Designing a minibinder against carbon monoxide dehydrogenase subunit G

An exposed β-sheet face poses a mixed chemical problem: a binder has to cover its hydrophobic side chains while accommodating the polar and charged groups between them. Here the sheet belongs to carbon monoxide dehydrogenase subunit G from Gammaproteobacteria, and the binder is a helical protein of 90 residues. All structures and outcomes are computed predictions, with no experiment to confirm them.

Target sequence: MVLKFSGEHVIPATREEVWVALRSPEILQECIDGCEEMTALDTNEYEALVRVKLGPVRAKFRSIIRMLNVVAPESYTLAVNARGGNAGFGIGQAHVSLMPSESGTTLSYEVTGTVSGKLAQLGSRLFLSVANKMTASFFNKFCARWDNTRSA

Starting binder: SEEKKEKALERRFEEMENYLKVGEELVKELEEEGNFSEAVKKFKEFIEIAKEKFEEIREIDDIKEALKAIDELLNEFVRAFAALVNEINQ

A model of the two together, with the target as the first chain:
């Protein structure tokens, strides 16, 4: 099963501020729903432990996240290798770009991925629903960091 | 440090094994669906080539060289998968 989705968000911060925040394990852990751990293993390499509810199933993903093709502070490709234990495996990738705008920074992304094992039996509609909800929640929390940017 | 690089290489090998496993399972799924596309054939051929490259990379003695090679293979995987998705779903 192949998954694809994309989107844009306007973040009320400079491109440089957004770039630094997107590379902070602490900020990512705070903004990702269900993220229990986020650790920087090396430059451009993170390990995450994320608990996700997928309909009747609760899955705990241990993921390695690599940033590839990095053009600071403009763009990168995320490569995600997720292991959900007995539930199965997933791979994902996202092209992320940041463009300065009048209101701050426009973040654009295109995500593609696939899952195998028992996770594939849940169907693409459920995964897309969860992914969209998690993405919306992430950017709500992420942008809220600058709702009172006067206090940074 | 050499120990840190060795652990990083071990993680990369484990990750590439998972990429290839998931990729193979996806090819089987798409072939069973029967509506295929040169894209599925090309991705299957890429998976076969990537397995061979991975075995060659495992035999590289220089850890720094091996790390560079495996990261390049991951980039190739990312591009091949994106091409497949663009052909199948748009």
């Amino acid at each position: 099963m192949v998954l694809k989705f994309s989107g844009e968000h306007v973040i009320p911060a400079t491109r440089e501020e957004v770039w630094v925040a997107l590379r902070s394990p602490e900020i990512l852990q705070e903004c990702i729903d269900g993220c229990e751990e986020m650790t920087a293993l090396d430059t451009n390499e993170y390990e995450a432990l994320v608990r996700v509810k997928l309909g009747p199933v609760r899955a705990k993903f241990r993921s390695i996240i690599r940033m590839l093709n990095v053009v600071a502070p403009e763009s990168y490709t995320l490569a995600v290798n997720a292991r959900g234990g007995n539930a199965g495996f997933g791979i994902g990738q996202a092209h992320v770009s940041l463009m300065p705008s009048e209101s701050g920074t426009t973040l654009s992304y295109e995500v593609t991925g696939t899952v195998s094992g028992k996770l594939a039996q849940l169907g693409s509609r459920l995964f897309l629903s969860v992914a969209n909800k998690m993405t919306a929640s992430f950017f709500n929390k992420f942008c809220a960091r600058w709702d009172n940017t006067r206090s940074a | 440090s050499e120990e840190k690089k060795e652990k990083a290489l071990e993680r990369r090998f484990e990750e590439m094994e998972n990429y290839l496993k998931v990729g193979e399972e996806l090819v089987k799924e798409l072939e069973e669906e029967g509506n295929f596309s040169e894209a599925v054939k090309k991705f299957k051929e890429f998976i076969e080539i990537a397995k061979e490259k991975f075995e060659e990379i495992r035999e590289i003695d220089d850890i720094k060289e091996a790390l560079k090679a495996i990261d390049e293979l991951l980039n190739e995987f990312v591009r091949a998968f994106a091409a497949l998705v663009n052909e199948i779903n748009q």

Binder helix 1 runs from a charged patch at target Glu45 and Arg66, past target Phe89 and Ile91, to the target's N-terminus. Helix 3 covers target Gln93, Thr112 and Val2. Each step makes replacements in the best binder so far, called the parent sequence, and is judged against it.

Step 1 is Y19K in helix 1, where the tyrosine rests on target Asn81 and Ile91. Once it is introduced, the design becomes a tighter binder in the prediction, and Y19K is carried forward. The lysine only grazes those residues, but binder Asn89 reaches target Lys4, and binder Arg11 and Glu15 move clear of like charges. The gain may come from this wider adjustment.

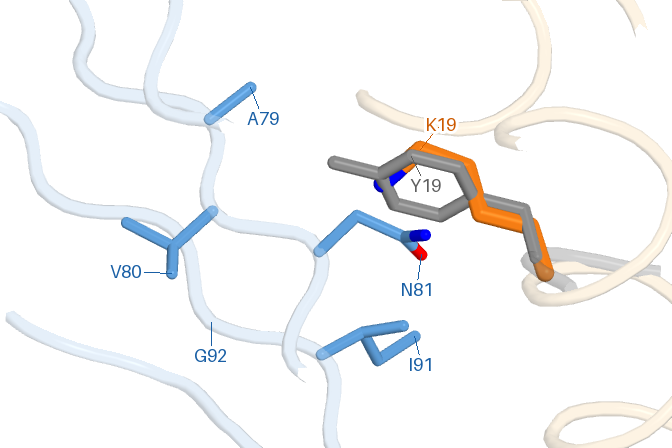
Y19K beside target Asn81 and Ile91, with the old side chain gray, the new one orange and target residues blue. Dashes in these pictures mark polar contacts in a single prediction; the description keeps to bonds found in a majority of the models.

Step 2, L26W, replaces a helix 1 leucine lying against target Val2 and Thr114. The modelled interface is much less stable afterward, so the leucine stays. Tryptophan keeps only the Val2 contact, and binder Ile88 loses its own contact with that valine, suggesting that the indole is too bulky here.

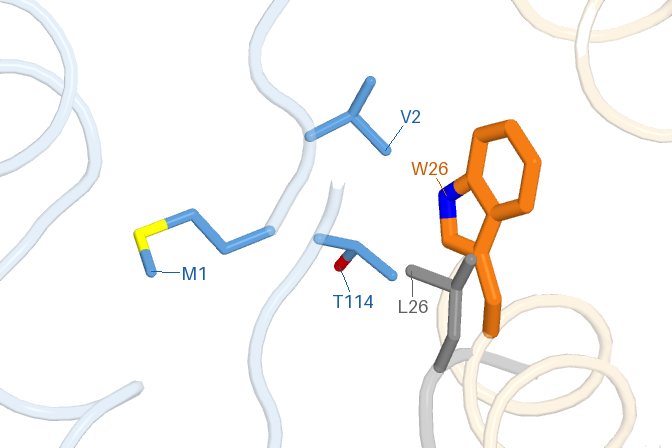
L26W with target Met1, Val2 and Thr114.

Step 3 combines K19E and E25D in helix 1. The lysine brushes target Asn81 and Ile91, and the glutamate hydrogen-bonds to target Ser116. Against the parent sequence, predicted binding is far weaker, and both are dropped. Binder Asp25 touches the serine without bonding, Glu19 remains in light contact, and binder Glu15 again sits near target Glu45. The charge reversal may be unfavorable, but its effect cannot be separated from the shortening.

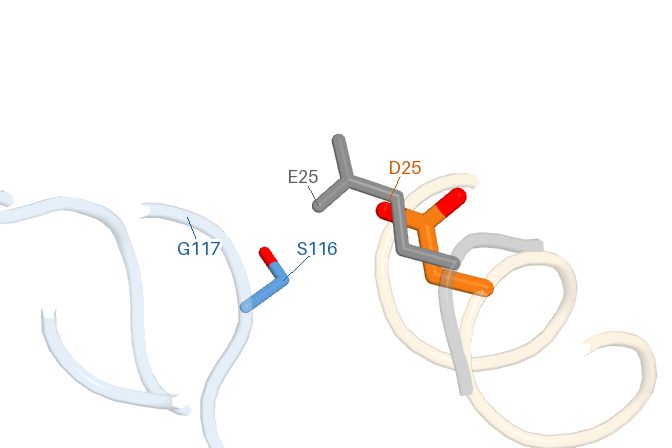
E25D with target Ser116 and Gly117.

Step 4 makes V78T and I88L in helix 3. The valine meets target Gln93 through packing and a backbone hydrogen bond, and the isoleucine lies on target Val2. With these replacements the computed complex is weaker, and neither is kept. Threonine preserves the Gln93 contacts, but leucine scarcely reaches Val2, and binder Asn89 leaves target Lys4. Looser packing, the added hydroxyl or both could be responsible.

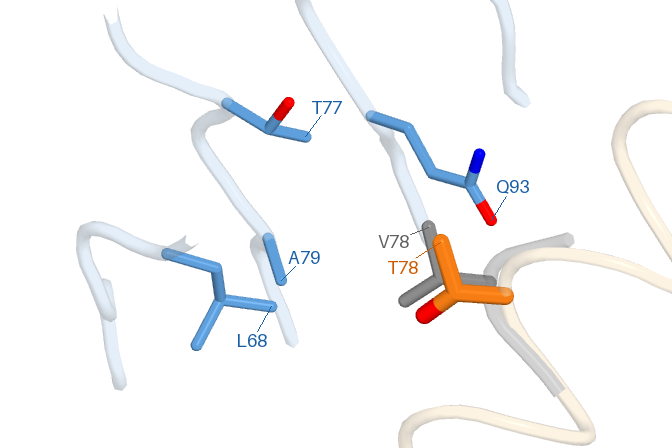
V78T with target Leu68, Thr77, Ala79 and Gln93.

Step 5 pairs E29D in helix 1 with F77Y in helix 3. The glutamate hydrogen-bonds to the backbone of target Met1, and the phenylalanine leans on target Ile91. The predicted binding verdict is steady, and the parent sequence stands. Tyrosine retains the ring contact while aspartate loses the bond, which is perhaps worth little at an exposed chain end.

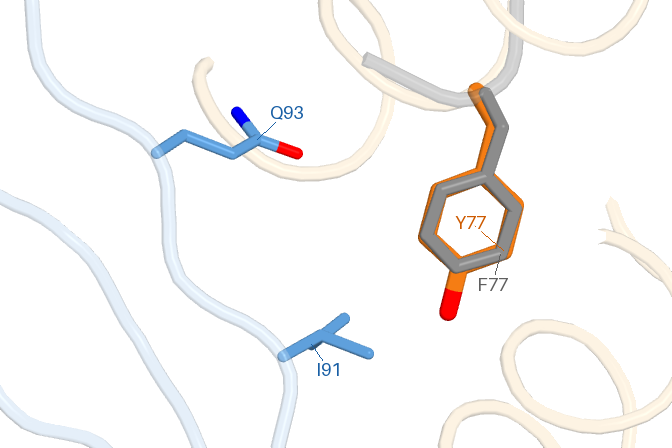
F77Y with target Ile91 and Gln93.

Step 6 brings V22L to helix 1 and N89T to helix 3, where the old residues contact target Ile91 and Lys4, respectively. Introduced into this binder, the pair is neutral for predicted binding and is not retained. Leucine spreads over target Phe89, Gly90, Ile91 and Thr114, but threonine makes only glancing contact, and binder Glu25 loses its bond to target Ser116. Gains and losses may cancel.

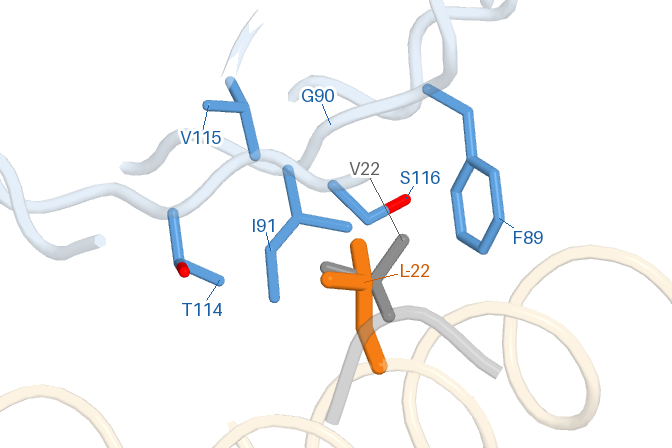
V22L with target Phe89, Gly90, Ile91 and Thr114.

Step 7, K28E, reverses a helix 1 charge that has no lasting contact with the target. Once it is made, the binder is predicted to be neither tighter nor weaker, and the lysine stays. Glutamate finds no partner either, so the position probably lies outside the interface.

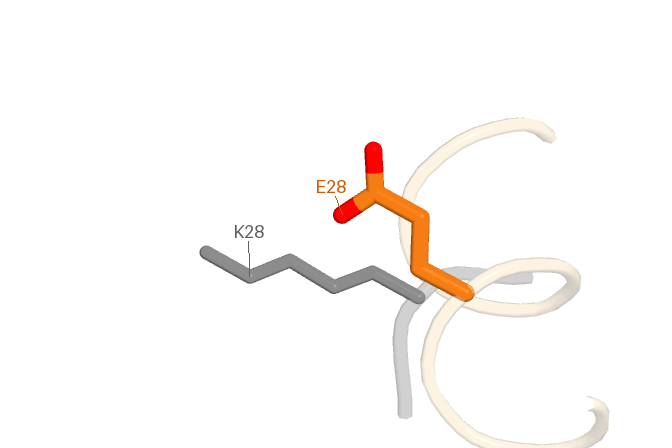
K28E, with no target residue near enough to be drawn.

Step 8, A82L, enlarges a helix 3 alanine that just reaches target Gln93. The modelled interface is plausibly as stable as before, leaving the parent sequence unchanged. Leucine only skims target Gln93 and Thr112, polar neighbors that seem to offer little to extra hydrocarbon.

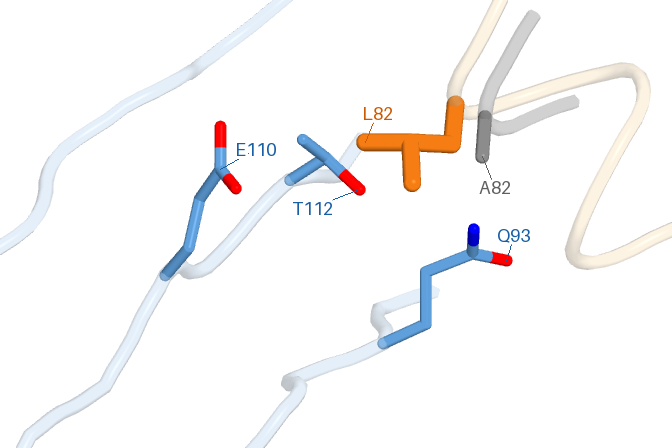
A82L with target Gln93, Glu110 and Thr112.

Step 9 places D71W and V85Y in helix 3. The aspartate forms a salt bridge with target Arg66, and the valine sits among target Val2, Lys4 and Thr112. Compared with the parent sequence, computed binding is much weaker, and both are discarded. Tryptophan trades the bridge for packing against target Arg66 and Leu68. Tyrosine bonds to the backbone of target Gly113 but leaves Lys4, while binder Leu26 and Asn86 lose target Val2 and Lys4, respectively. Crowding and the lost bridge are both plausible causes.

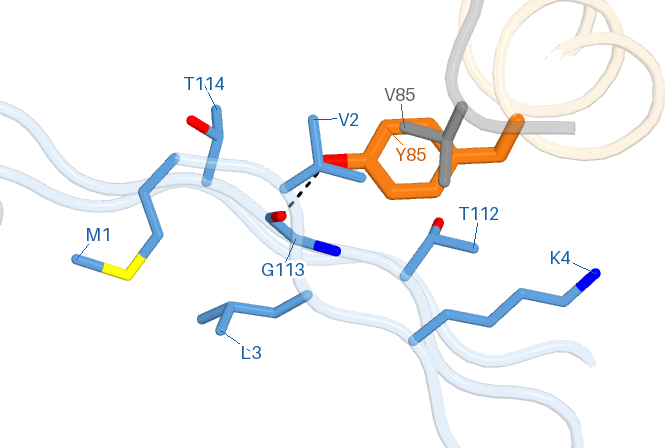
V85Y with target Val2, Lys4, Thr112 and Gly113.

Step 10, E14L, replaces the helix 1 glutamate that forms a salt bridge with target Arg83. When it is introduced, the predicted complex is essentially no different in strength, and the parent sequence stands. Leucine hardly meets target Asn81 and Arg83, which suggests that the glutamate's bridge contributes little on balance.

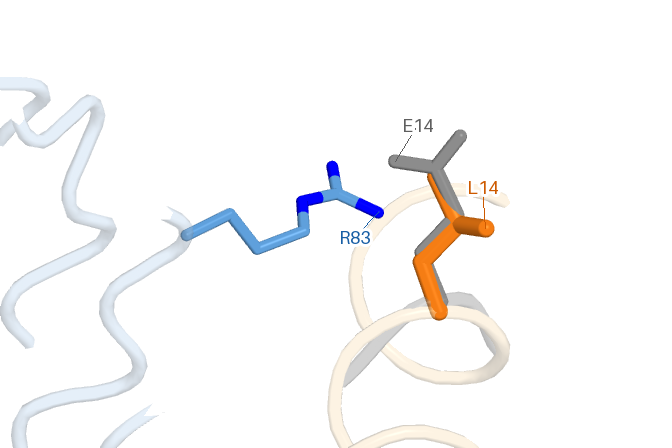
E14L with target Arg83.

Step 11 combines E14D and A82Q, replacing that same bridging glutamate and the alanine near target Gln93. The verdict on predicted binding is improved, and both enter the parent sequence. Aspartate keeps the bridge to target Arg83, glutamine hydrogen-bonds to target Gln93 and Thr112, and binder Asn18 settles against target Asn81. An amide may suit these polar neighbors better than leucine does, and a shorter acid may be easier to order, but neither replacement is tested alone.

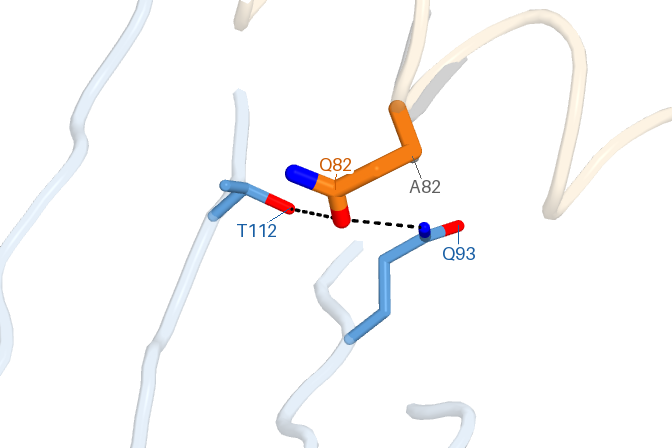
A82Q with target Gln93 and Thr112.

Step 12 is E15I in helix 1, where the glutamate pairs with target Arg66 and touches target Asn81. With it, the binder is expected to hold neither more nor less tightly, and the glutamate stays. Isoleucine lies against target Ile64 and Asn81, and binder Leu74 meets target Arg66, so packing may compensate for the salt bridge.

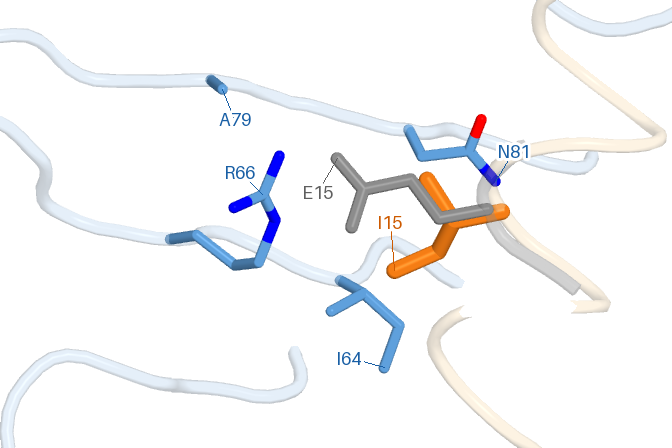
E15I with target Ile64, Arg66 and Asn81.

Step 13, N18F, replaces a helix 1 asparagine that hydrogen-bonds to target Asn81 and also touches target Arg83 and Phe89. The resulting interface is predicted to be more stable, and N18F is carried forward. The ring keeps those neighbors and extends to target Gly90 and Ile91. Covering this hydrophobic patch apparently outweighs the loss of hydrogen bonds, including those from binder Glu25 to target Ser116 and binder Gln82 to target Gln93.

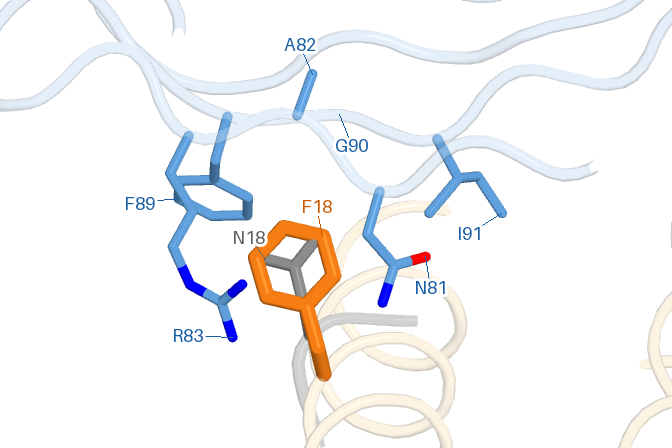
N18F with target Asn81, Arg83, Phe89, Gly90 and Ile91.

Step 14 joins R11K in helix 1 with L74K in helix 3. The arginine rests on target Leu41 and forms a salt bridge with target Glu45, while the leucine grazes target Arg66. Relative to the parent sequence, predicted binding is far weaker, and both are dropped. The variant cannot be placed reliably on the target, so contacts offer no explanation. Losing arginine's reach or putting a positive charge near target Arg66 could each matter.

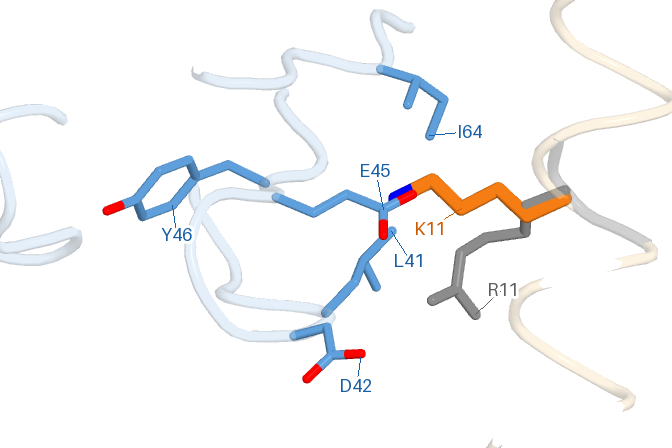
R11K, with the variant laid onto the earlier design's pose, near target Leu41, Asp42 and Glu45.

Step 15 makes K21R and E25R in helix 1. The lysine has no consistent target partner, and the glutamate now only brushes target Phe89 and Ser116. With both introduced, the modelled complex is about as tight as before, and neither is kept. Binder Arg25 lies on target Phe89, a gain possibly offset by binder Arg21 approaching target Arg83 and by lost hydrogen bonds from binder Glu29 and Gln82.

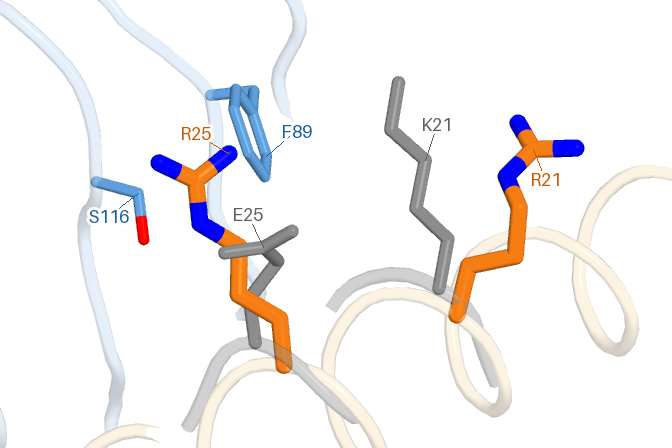
E25R and K21R with target Phe89 and Ser116.

Step 16, E15P, replaces the glutamate that bridges to target Arg66 and shares a backbone hydrogen bond with target Asn81. The computed binding verdict is steady, and the parent sequence stands. Proline keeps the backbone bond, and binder Arg11 gains a salt bridge to target Asp42, while binder Phe18, Glu29 and Gln82 shed contacts. These shifts may balance, although proline generally strains a helix.

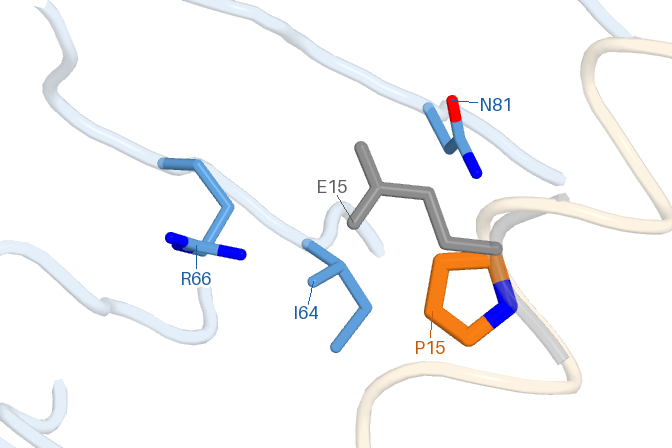
E15P with target Ile64, Arg66 and Asn81.

Step 17 combines L74Q and F77I in helix 3, where the leucine lightly touches target Arg66 and the phenylalanine contacts target Ile91. In this binder the pair is a neutral change for predicted binding and is not adopted. Glutamine hydrogen-bonds to target Arg66 and meets target Leu68, perhaps compensating for an isoleucine that falls out of contact. Binder Glu15 also takes over the bridge to target Arg83 from binder Asp14.

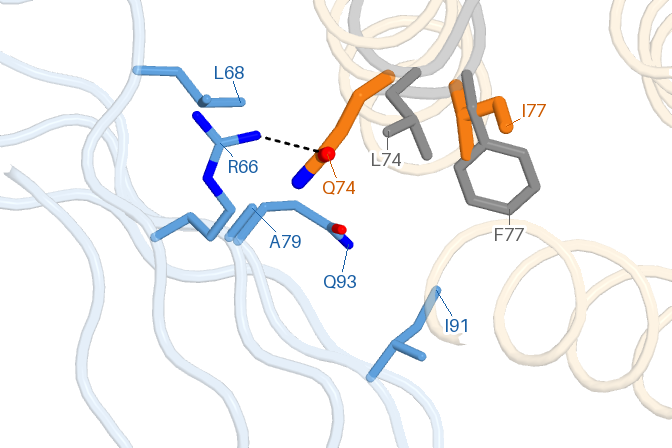
L74Q and F77I with target Arg66, Leu68 and Ile91.

Step 18 pairs R12L in helix 1 with N86S in helix 3. The arginine bridges to target Glu45 while lying against the like-charged target Arg66, and the asparagine hydrogen-bonds to target Lys4. Once both are introduced, the modelled binder is neither tighter nor weaker, and neither is kept. Serine preserves the bond and leucine still touches Arg66, so removing an attraction along with a repulsion may leave little net change.

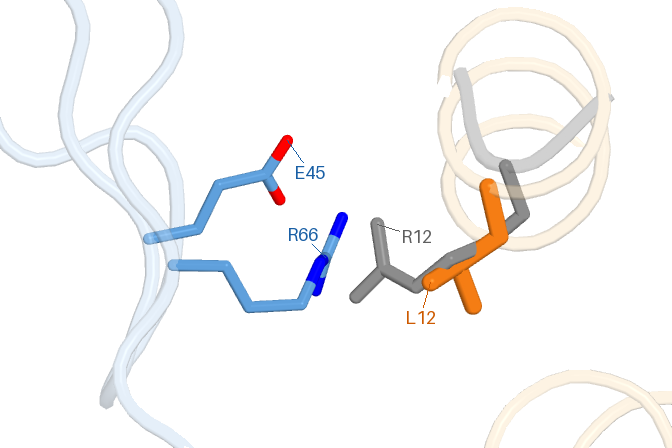
R12L with target Glu45 and Arg66.

The best design overall carries E14D, N18F, Y19K and A82Q. Its interface is modelled with confidence, and its predicted binding is far better than that of the starting binder.

Final binder: SEEKKEKALERRFDEMEFKLKVGEELVKELEEEGNFSEAVKKFKEFIEIAKEKFEEIREIDDIKEALKAIDELLNEFVRAFQALVNEINQ

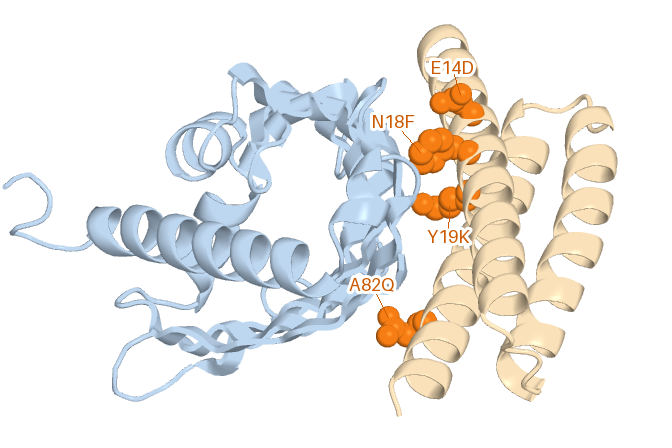
The whole final complex, with the target pale blue, the binder pale orange and side chains that differ from the start as orange spheres.

The predictions favor a closely fitted hydrophobic center. Binder Phe18 and Val22 cover target Phe89 and Ile91, binder Phe81 spans target Ile91 and Thr114, and binder Leu26, Val85 and Ile88 gather around target Val2. The clearest individual preferences are for phenylalanine over asparagine at binder position 18 and lysine over tyrosine at 19, where the final model shows a hydrogen bond to target Asn81.

Around that center, the favored design has complementary polar groups: binder Arg11 for target Glu45, binder Asp14 for target Arg83, and binder Gln82 for target Thr112, though support for each comes only from paired replacements. Binder positions 15 and 28 are tolerant, and positions 12, 21, 22, 29, 77, 86 and 89 accept the paired changes tried.

The predictions argue against large aromatics near target Val2, directly at binder position 26 and tentatively at 85, where V85Y comes with D71W. They also disfavor K19E with E25D, V78T with I88L, and R11K with L74K, without showing which member of each pair is responsible.